Q: The target is a bacterial iron-binding zinc finger protein with a CDGSH-type domain: MSETTIEVRENGPYKISGPVRVVDAAGVPFELPPGSAVALCRCGHSKNKPFCDASHRQVGFVADETAPRTR

The starting binder is an antibody Fv: VH: QVQLQQSGPRLVRPSQTLSLTCAISGDSVSSKFLLWSWIRQSPSRGLEWLGRTSVKYGWTDDYAVSVKSRITVNPDTSRNQFTLQLNSVTPEDTALYYCARSFAFTSENPFAFDYWGQGTLVTVSS VL: QSALTQPASVSGSPGQSITISCTGTSSDIGLDDAVSWYQQHPDKAPKVLLYEVKERPSGVSSRFSGSKSGNTASLTISGLQAEDQADYHCSSLTRNIRTVFGGGTKLTVL

The two are predicted to dock like this:
């Protein structure tokens, strides 16, 4: 079984790899693109919410926090 | 099975418009997750992406800077095809032209061009 | 003047491994993993070998592998075979969501 991973892209979307369902508030699923990954909007500017549409690049979205590193 | 079949003239005179058509079978030009591109290839420039169109994501239509002032790429849903119009051609537009399919930006890293047309060699000369 | 730089040619003998590089600016290749590789035999359309740096489509041999570090992506072909003799192209998405290609690499199998 594959593990589901959420990658928080620098200045970009949440990229989800592996099995996932994306549902609305009533629990109805969104149709997902074919392939191994789906990207969800983080910047709030997508014209195809909840999915990324690359608007983060065009609006100059900045989010560059990283997880704390062990010392 | 998805197939892309190209058509159009193979000789175009300078200053005229180059027009090519890509007919789609086994898929729909209106497919929700797909983008449709034109790409050309020449010995001096190698592969060069020219532009793309999408019926569902028309706001994603874009063109390479080098041709942006002269190019239009349009879907034709009634014939299940998409077209290239390149205006004011010069001999530098002589190339092998391909149409190609790719996936929309719903994942940040859309799939590459997984289906290509057969290619149309267009010569621009007087 | 391709946005992405590839060596013009590489060569190898049957059974060897070879690597083809693809380098560009941070804006042209360094932003994410939207890197693809294509194989093109003479008089044929390109065929996708890898997408998203290292993912193989169904039907592509595991002899083809990919990696990326910073602004450089690499295609490695292991167990070189005569039919691998072809042109190889890389591509990426730029900051402005446009596709750019490398200049291409001619692979000769000796």
């Amino acid at each position: 079984m594959s593990e589901t991973t959420i990658e928080v892209r620098e200045n970009g979307p949440y990229k989800i790899s592996g099995p996932v369902r994306v549902v609305d508030a009533a629990g109805v699923p969104f149709e997902l693109p074919p392939g191994s990954a789906v990207a969800l909007c983080r910047c709030g500017h997508s014209k195809n919410k909840p999915f990324c549409d690359a608007s983060h690049r065009q609006v100059g979205f900045v989010a560059d926090e990283t997880a704390p590193r062990t010392r | 099975q998805v197939q892309l079949q190209q058509s159009g003239p193979r000789l175009v005179r300078p200053s005229q418009t180059l027009s090519l058509t890509c007919a789609i079978s086994g898929d729909s030009v209106s497919s929700k997750f797909l983008l449709w591109s034109w790409i050309r290839q020449s010995p001096s420039r190698g592969l060069e992406w020219l532009g793309r169109t999408s019926v569902k994501y028309g706001w994603t239509d874009d063109y390479a800077v080098s041709v942006k002032s002269r190019i239009t790429v349009n879907p034709d849903t009634s014939r299940n095809q998409f077209t290239l119009q390149l205006n004011s051609v010069t001999p530098e537009d002589t190339a092998l032209y391909y149409c190609a399919r790719s996936f929309a930006f719903t994942s940040e890293n859309p799939f590459a061009f997984d289906y290509w047309g057969q290619g149309t060699l267009v010569t621009v000369s007087s | 003047q391709s946005a992405l730089t590839q060596p013009a040619s590489v060569s190898g003998s049957p059974g060897q491994s070879i690597t083809i590089s693809c380098t560009g600016t941070s804006s042209d290749i360094g932003l994410d993993d939207a890197v693809s590789w294509y194989q093109q035999h003479p008089d044929k359309a390109p065929k996708v070998l890898l997408y998203e740096v290292k993912e193989r489509p169904s039907g592509v041999s595991s002899r083809f592998s990919g990696s990326k570090s910073g602004n450089t992506a690499s295609l490695t072909i292991s167990g070189l075979q005569a039919e691998d003799q072809a042109d190889y192209h890389c591509s990426s998405l730029t900051r402005n969501i446009r596709t750019v290609f490398g200049g291409g690499t001619k692979l000769t199998v000796l």

How does it sit on the target?

A: Every structure and binding outcome here is computed rather than measured. HC and LC mark the binder's heavy and light chains, each numbered sequentially.

HC F33 lies along target E31 to P34, HC K32 pairs with E31, and HC F103 rests on P34. HC Y57 meets target N48, HC W59 meets K47 and D53, and HC F105 also meets D53. HC T106 sits against target P33 and F51, with a backbone hydrogen bond to A39. LC E52 pairs with target K15, while LC D32, T94 and I97 gather around target R57.

Q: Suppose HC E108M were present. Would this be a poorer binder?

A: No, it is predicted to be about as good. This CDR-H3 glutamate has no consistent partner in the starting design, while methionine leans on target K15. The added contact apparently brings little, and the starting design remains the current lead.

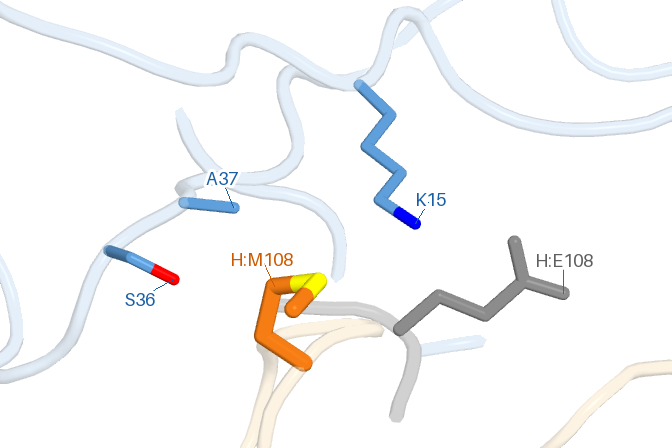
HC E108M near target K15, S36 and A37, with the old side chain gray, the new one orange and target residues blue. Dashes in these pictures mark polar contacts in a single prediction; a bond that most other predictions lack is treated as absent in the text.

Q: Say we engineer in LC D33Y/E52D. Gain, loss, or no real change?

A: A predicted gain, making this the current lead. In CDR-L1, D33 only grazes target R9, whereas tyrosine lies against it. In CDR-L2, E52 forms a salt bridge with target K15, and D52 pairs with both R9 and K15. An aromatic ring and a carboxylate both suit arginine, but neither mutation can be credited separately.

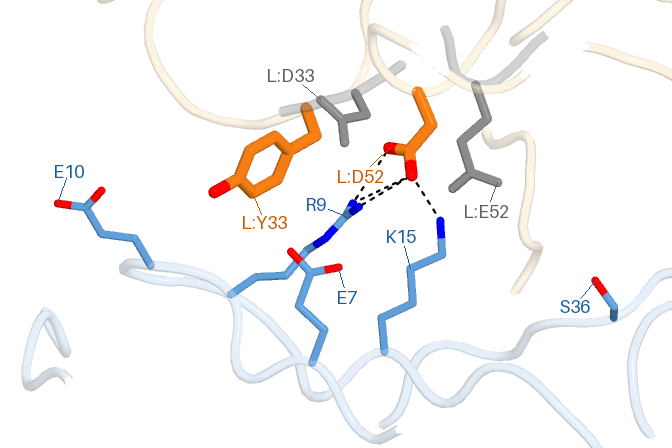
LC D33Y/E52D with target E7, R9, E10 and K15.

Q: Would HC K32R bind any differently from the current lead?

A: Yes, more weakly in the prediction. This CDR-H1 lysine rests against target E31 and forms a salt bridge, while arginine hardly meets it. Since the charge is unchanged, side-chain shape probably matters. Lysine stays.

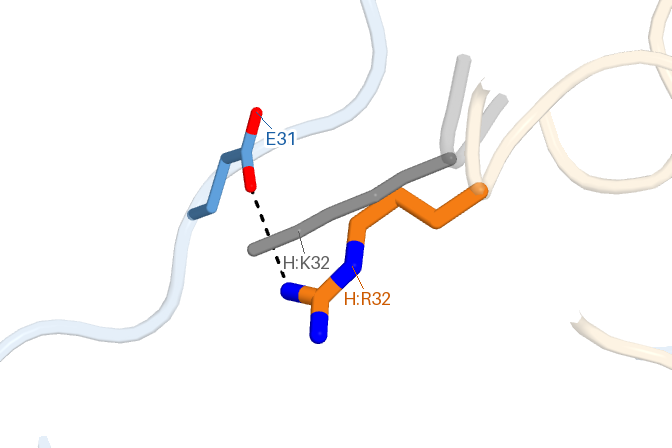
HC K32R with target E31.

Q: Could HC F33M/F103I with LC Y33W cost the binder some grip?

A: Yes, the modelled grip loosens greatly, and the variant is dropped. In the current lead, HC F33 covers target E31 to P34, HC F103 meets P34, and LC Y33 meets R9. The variant cannot be placed reliably, so its contacts are unknown. Losing rings that fit against prolines is a plausible cause, though the blame cannot be apportioned.

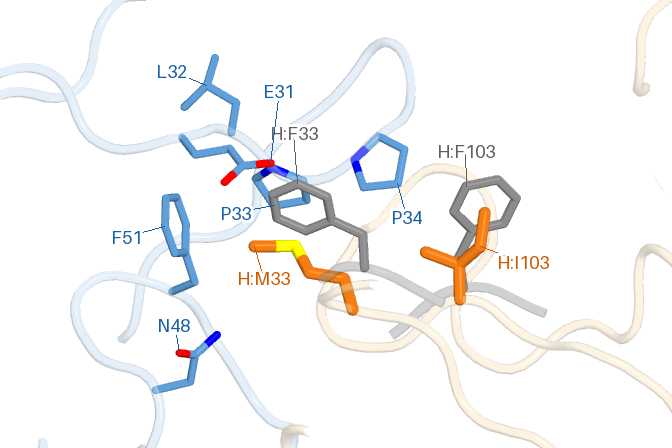
HC F33M/F103I with target E31 to P34, N48 and F51.

Q: Before I order HC F33R with LC R95D, does it hurt binding?

A: Yes, predicted binding suffers badly, so neither is kept. A flexible, charged side chain replaces the ring along target E31 to P34, and the charge reverses at a CDR-L3 position that skims target R57 and Q58. No dependable pose emerges. HC F33 has more contact to lose, but this variant does not isolate it.

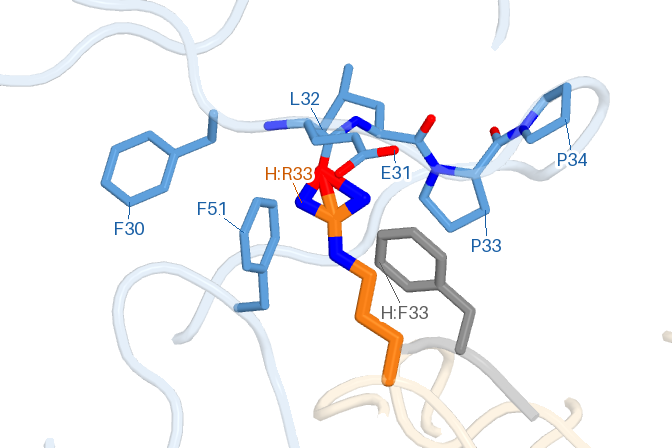
HC F33R with target F30 to P34 and F51.

Q: Does HC F33Y alone give the target a stronger partner than the current lead?

A: No, the prediction is a weaker one, with an uncertain placement. Tyrosine adds only a hydroxyl to the ring lying on target E31 to P34. This largely nonpolar patch may lack the room or a hydrogen-bond partner for it. Phenylalanine stays.

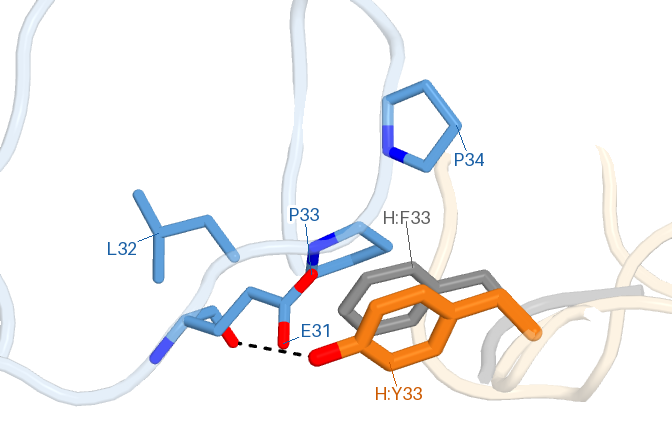
HC F33Y with target E31, L32, P33 and P34.

Q: Suppose the binder carried HC T106N. Would it bind more poorly?

A: No, it is expected to do about as well. In the current lead, this CDR-H3 threonine rests on target F51, whereas asparagine only brushes P33, A37 and A39. The contacts do not explain why that exchange costs nothing evident. The mutation is not carried forward.

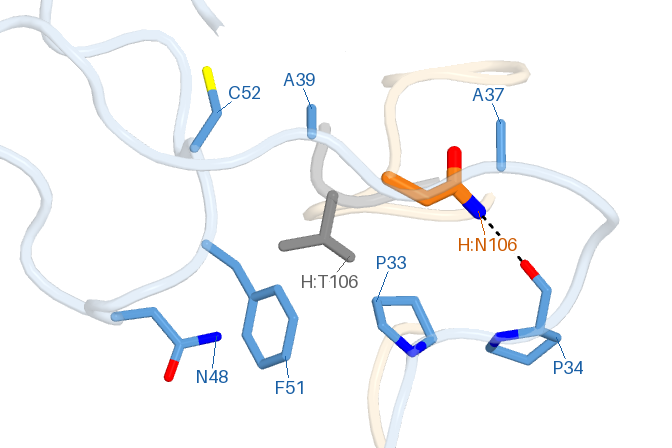
HC T106N with target P33, A37, A39 and F51.

Q: Say we introduce LC D52W. Does binding rise, fall or hold?

A: It is predicted to fall, so aspartate stays. LC D52 forms salt bridges with target R9 and K15, which bulky, neutral tryptophan cannot do. The variant has no trustworthy pose, so the lost charge pairing is only a likely explanation.

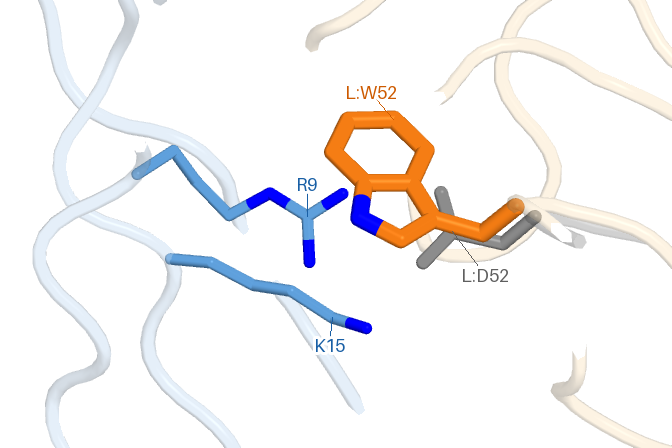
LC D52W with target R9 and K15.

Q: Would HC T106S make any difference to binding?

A: Yes, computed binding is stronger, and this becomes the current lead. Serine keeps threonine's contact with target F51 and regains the backbone-to-backbone hydrogen bond with target A39 seen in the starting design. Being smaller than threonine or asparagine, it may let the loop settle against that strand.

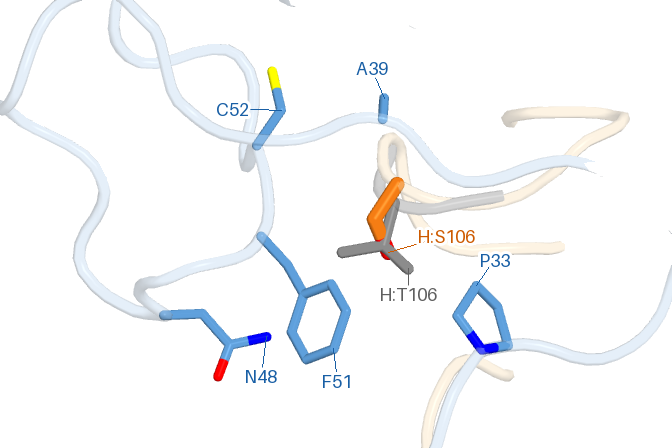
HC T106S with target P33, A39 and F51.

Q: Could LC T94D loosen the grip?

A: No, the modelled grip stays much as before. Both residues at this CDR-L3 position hold target R57 through a backbone hydrogen bond, which may be why the side chain matters little. HC E108 loses a backbone hydrogen bond to target K15 without clear cost. The current lead stands.

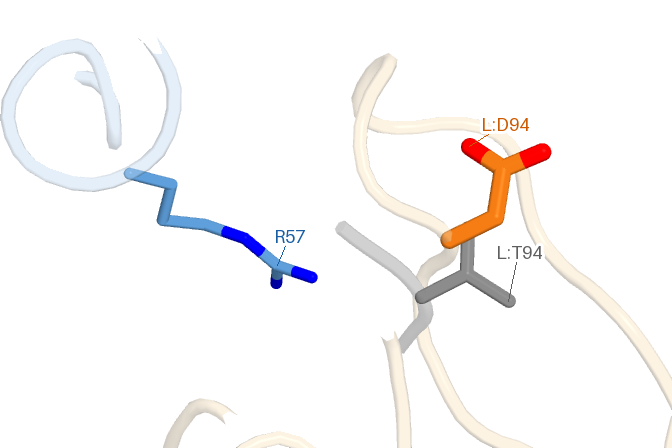
LC T94D with target R57.

Q: Before HC F33R with LC D32G goes on the order sheet, does it harm binding?

A: Yes, severely by the prediction, and it is discarded. HC F33 now touches target F51 as well as E31 to P34, and LC D32 forms a salt bridge with target R57. The variant finds no reliable position, perhaps because it gives up a nonpolar contact and a charge pair together.

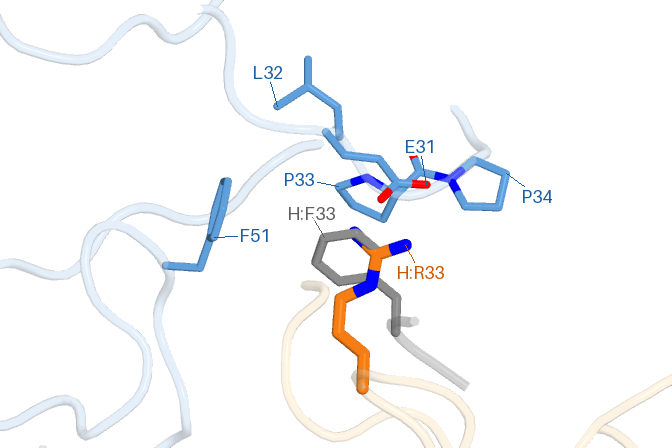
HC F33R with target E31 to P34 and F51.

Q: Does HC F105V with LC D52Y/R95W make a stronger partner?

A: No, a far weaker one is predicted, and the current lead holds. HC F105 nestles against target C52, D53, A54 and H56, LC D52 pairs with R9 and K15, and LC R95 grazes R57. The new contacts cannot be read with confidence. Shrinking the ring and removing the acid could both contribute, and a cost from the tryptophan cannot be excluded.

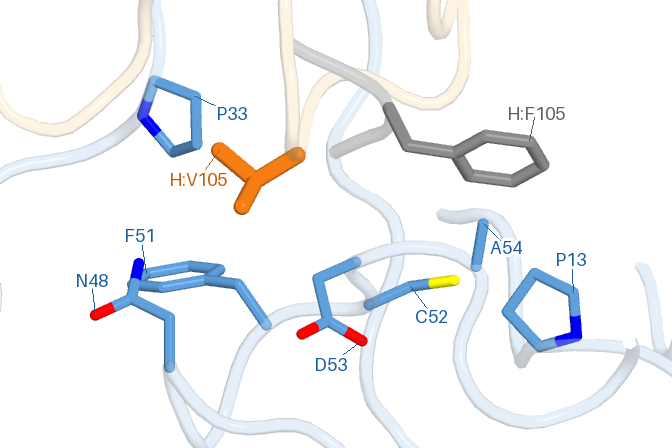
HC F105V with target F51, C52, D53 and A54.

Q: Suppose we had HC Y57N. Would binding be poorer?

A: No, it is computed to be about the same. This CDR-H2 tyrosine lies against target N48 and hydrogen-bonds to it, while asparagine scarcely reaches it. That contact seems to contribute less than its appearance suggests. Tyrosine is retained.

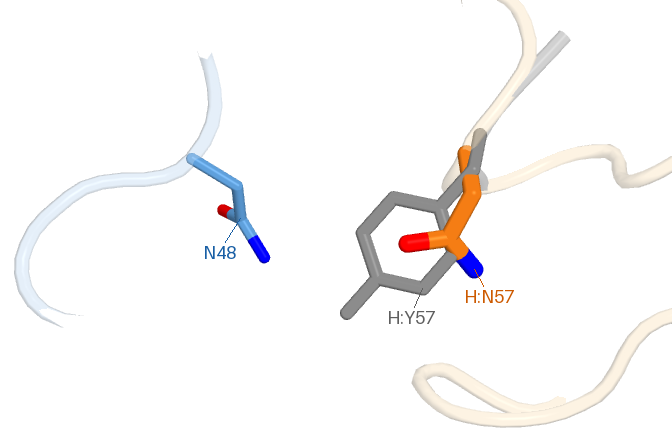
HC Y57N with target N48.

Q: Say we build in LC R95K. Gain, loss, or neither?

A: No real change is predicted. Arginine skims target R57, and lysine skims R57 and Q58. Exchanging positive residues at the rim of the interface seems to matter little, and the current lead is unchanged.

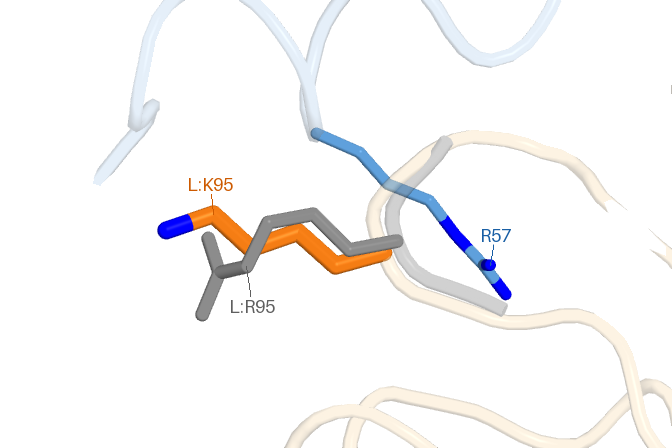
LC R95K with target R57.

Q: Would LC L31D bind any differently?

A: Yes, it is expected to bind more weakly, so leucine stays. This CDR-L1 leucine lies against target R57, but aspartate keeps no stable contact despite its complementary charge. LC I97 also loses R57 and HC E108 loses its backbone bond to target K15, although HC K32 gains contact with target E31. Nonpolar cover for the arginine appears more useful here than another acid.

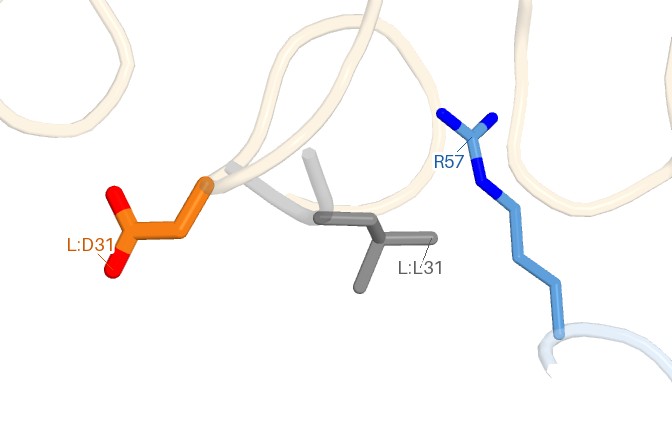
LC L31D with target R57.

Q: Could LC D52E cost some grip?

A: No, the predicted grip tightens, and this return to the starting residue becomes the current lead. Both acids pair with target R9 and K15. Elsewhere, HC W59 gains a hydrogen bond to target D53, and HC S107 a backbone hydrogen bond to K15. Glutamate's longer reach may let the binder seat better. This also suggests that LC D33Y drove the earlier gain from LC D33Y/E52D.

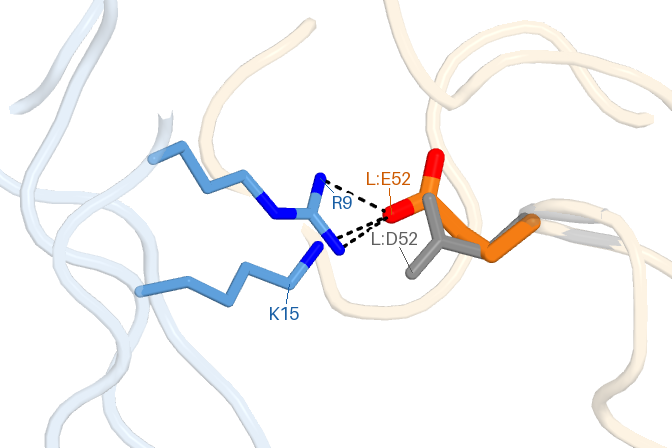
LC D52E with target R9 and K15.

Q: Before I order HC A104D with LC R95K/I97L, does it hurt binding?

A: No, it is predicted to help, and it becomes the current lead. HC A104 has no regular partner, while aspartate brushes target N48. LC K95 skims target Q58 as well as R57, and LC L97 keeps isoleucine's contact with A54 but not R57. HC Y57 picks up target K47, while HC W59 gains Q58 and loses K47, N48 and its hydrogen bond to D53.

These shifts offer no clear explanation. LC R95K alone is about neutral in an earlier background, which points toward the other mutations or the combination.

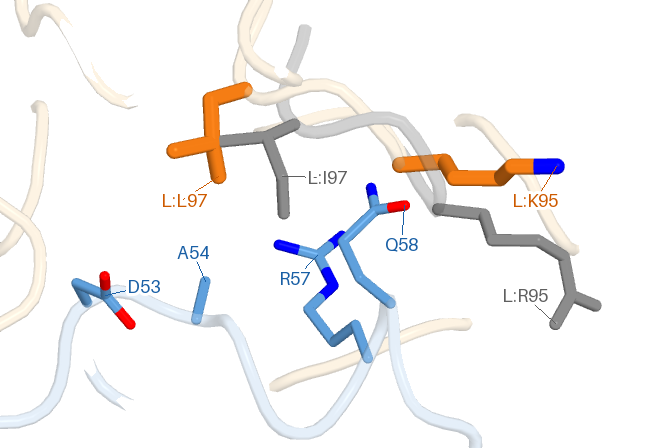
LC R95K/I97L with target D53, A54, R57 and Q58.

Q: Does HC L34I/W59G with LC Y33D give the target a stronger partner?

A: No, an equivalent one by the prediction, so the current lead stays. Either residue at HC 34 grazes target P34. HC W59 rests on target A54 and Q58, whereas glycine makes a backbone hydrogen bond to Q58. LC D33 hardly reaches target R9, which tyrosine lies against, and HC S107 loses its bond to K15. Gains and losses may cancel, but they cannot be separated.

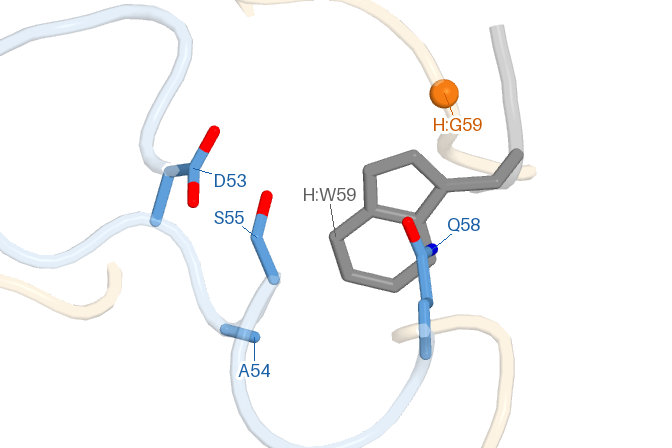
HC W59G with target D53, A54, S55 and Q58.

Q: Which design is best overall?

A: The one carrying HC A104D/T106S and LC D33Y/R95K/I97L. It is predicted to bind far better than the start, with a confidently modelled interface. Its sequence is: VH: QVQLQQSGPRLVRPSQTLSLTCAISGDSVSSKFLLWSWIRQSPSRGLEWLGRTSVKYGWTDDYAVSVKSRITVNPDTSRNQFTLQLNSVTPEDTALYYCARSFDFSSENPFAFDYWGQGTLVTVSS VL: QSALTQPASVSGSPGQSITISCTGTSSDIGLDYAVSWYQQHPDKAPKVLLYEVKERPSGVSSRFSGSKSGNTASLTISGLQAEDQADYHCSSLTKNLRTVFGGGTKLTVL

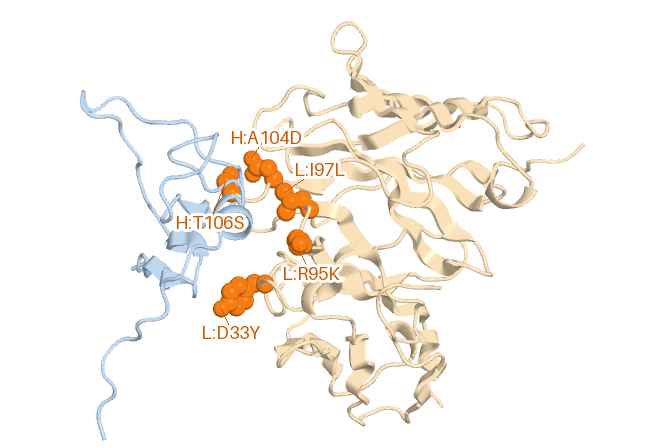
The whole final complex, with the target pale blue, the binder pale orange and side chains that differ from the start as orange spheres.

Q: What does this target want from a binder?

A: The predictions favor phenylalanine at HC 33 against target E31 to P34 and F51, with lysine rather than arginine at HC 32. In CDR-H3, they favor a small serine at HC 106, whose backbone bonds to target A39. The rings of HC F103 on target P34 and HC F105 around C52 to H56 look worth keeping, although neither is changed alone.

On the light chain, they favor glutamate at LC 52 for target R9 and K15, and probably tyrosine at LC 33 against R9. Target R57 is held by nonpolar LC L31, acidic LC D32 and a backbone bond from LC T94.

HC Y57 and LC T94 and R95 tolerate the single mutations tried. The predictions argue against replacing HC F33, even with tyrosine, putting a bulky aromatic at LC 52, or turning LC L31 into an acid merely because an arginine is nearby.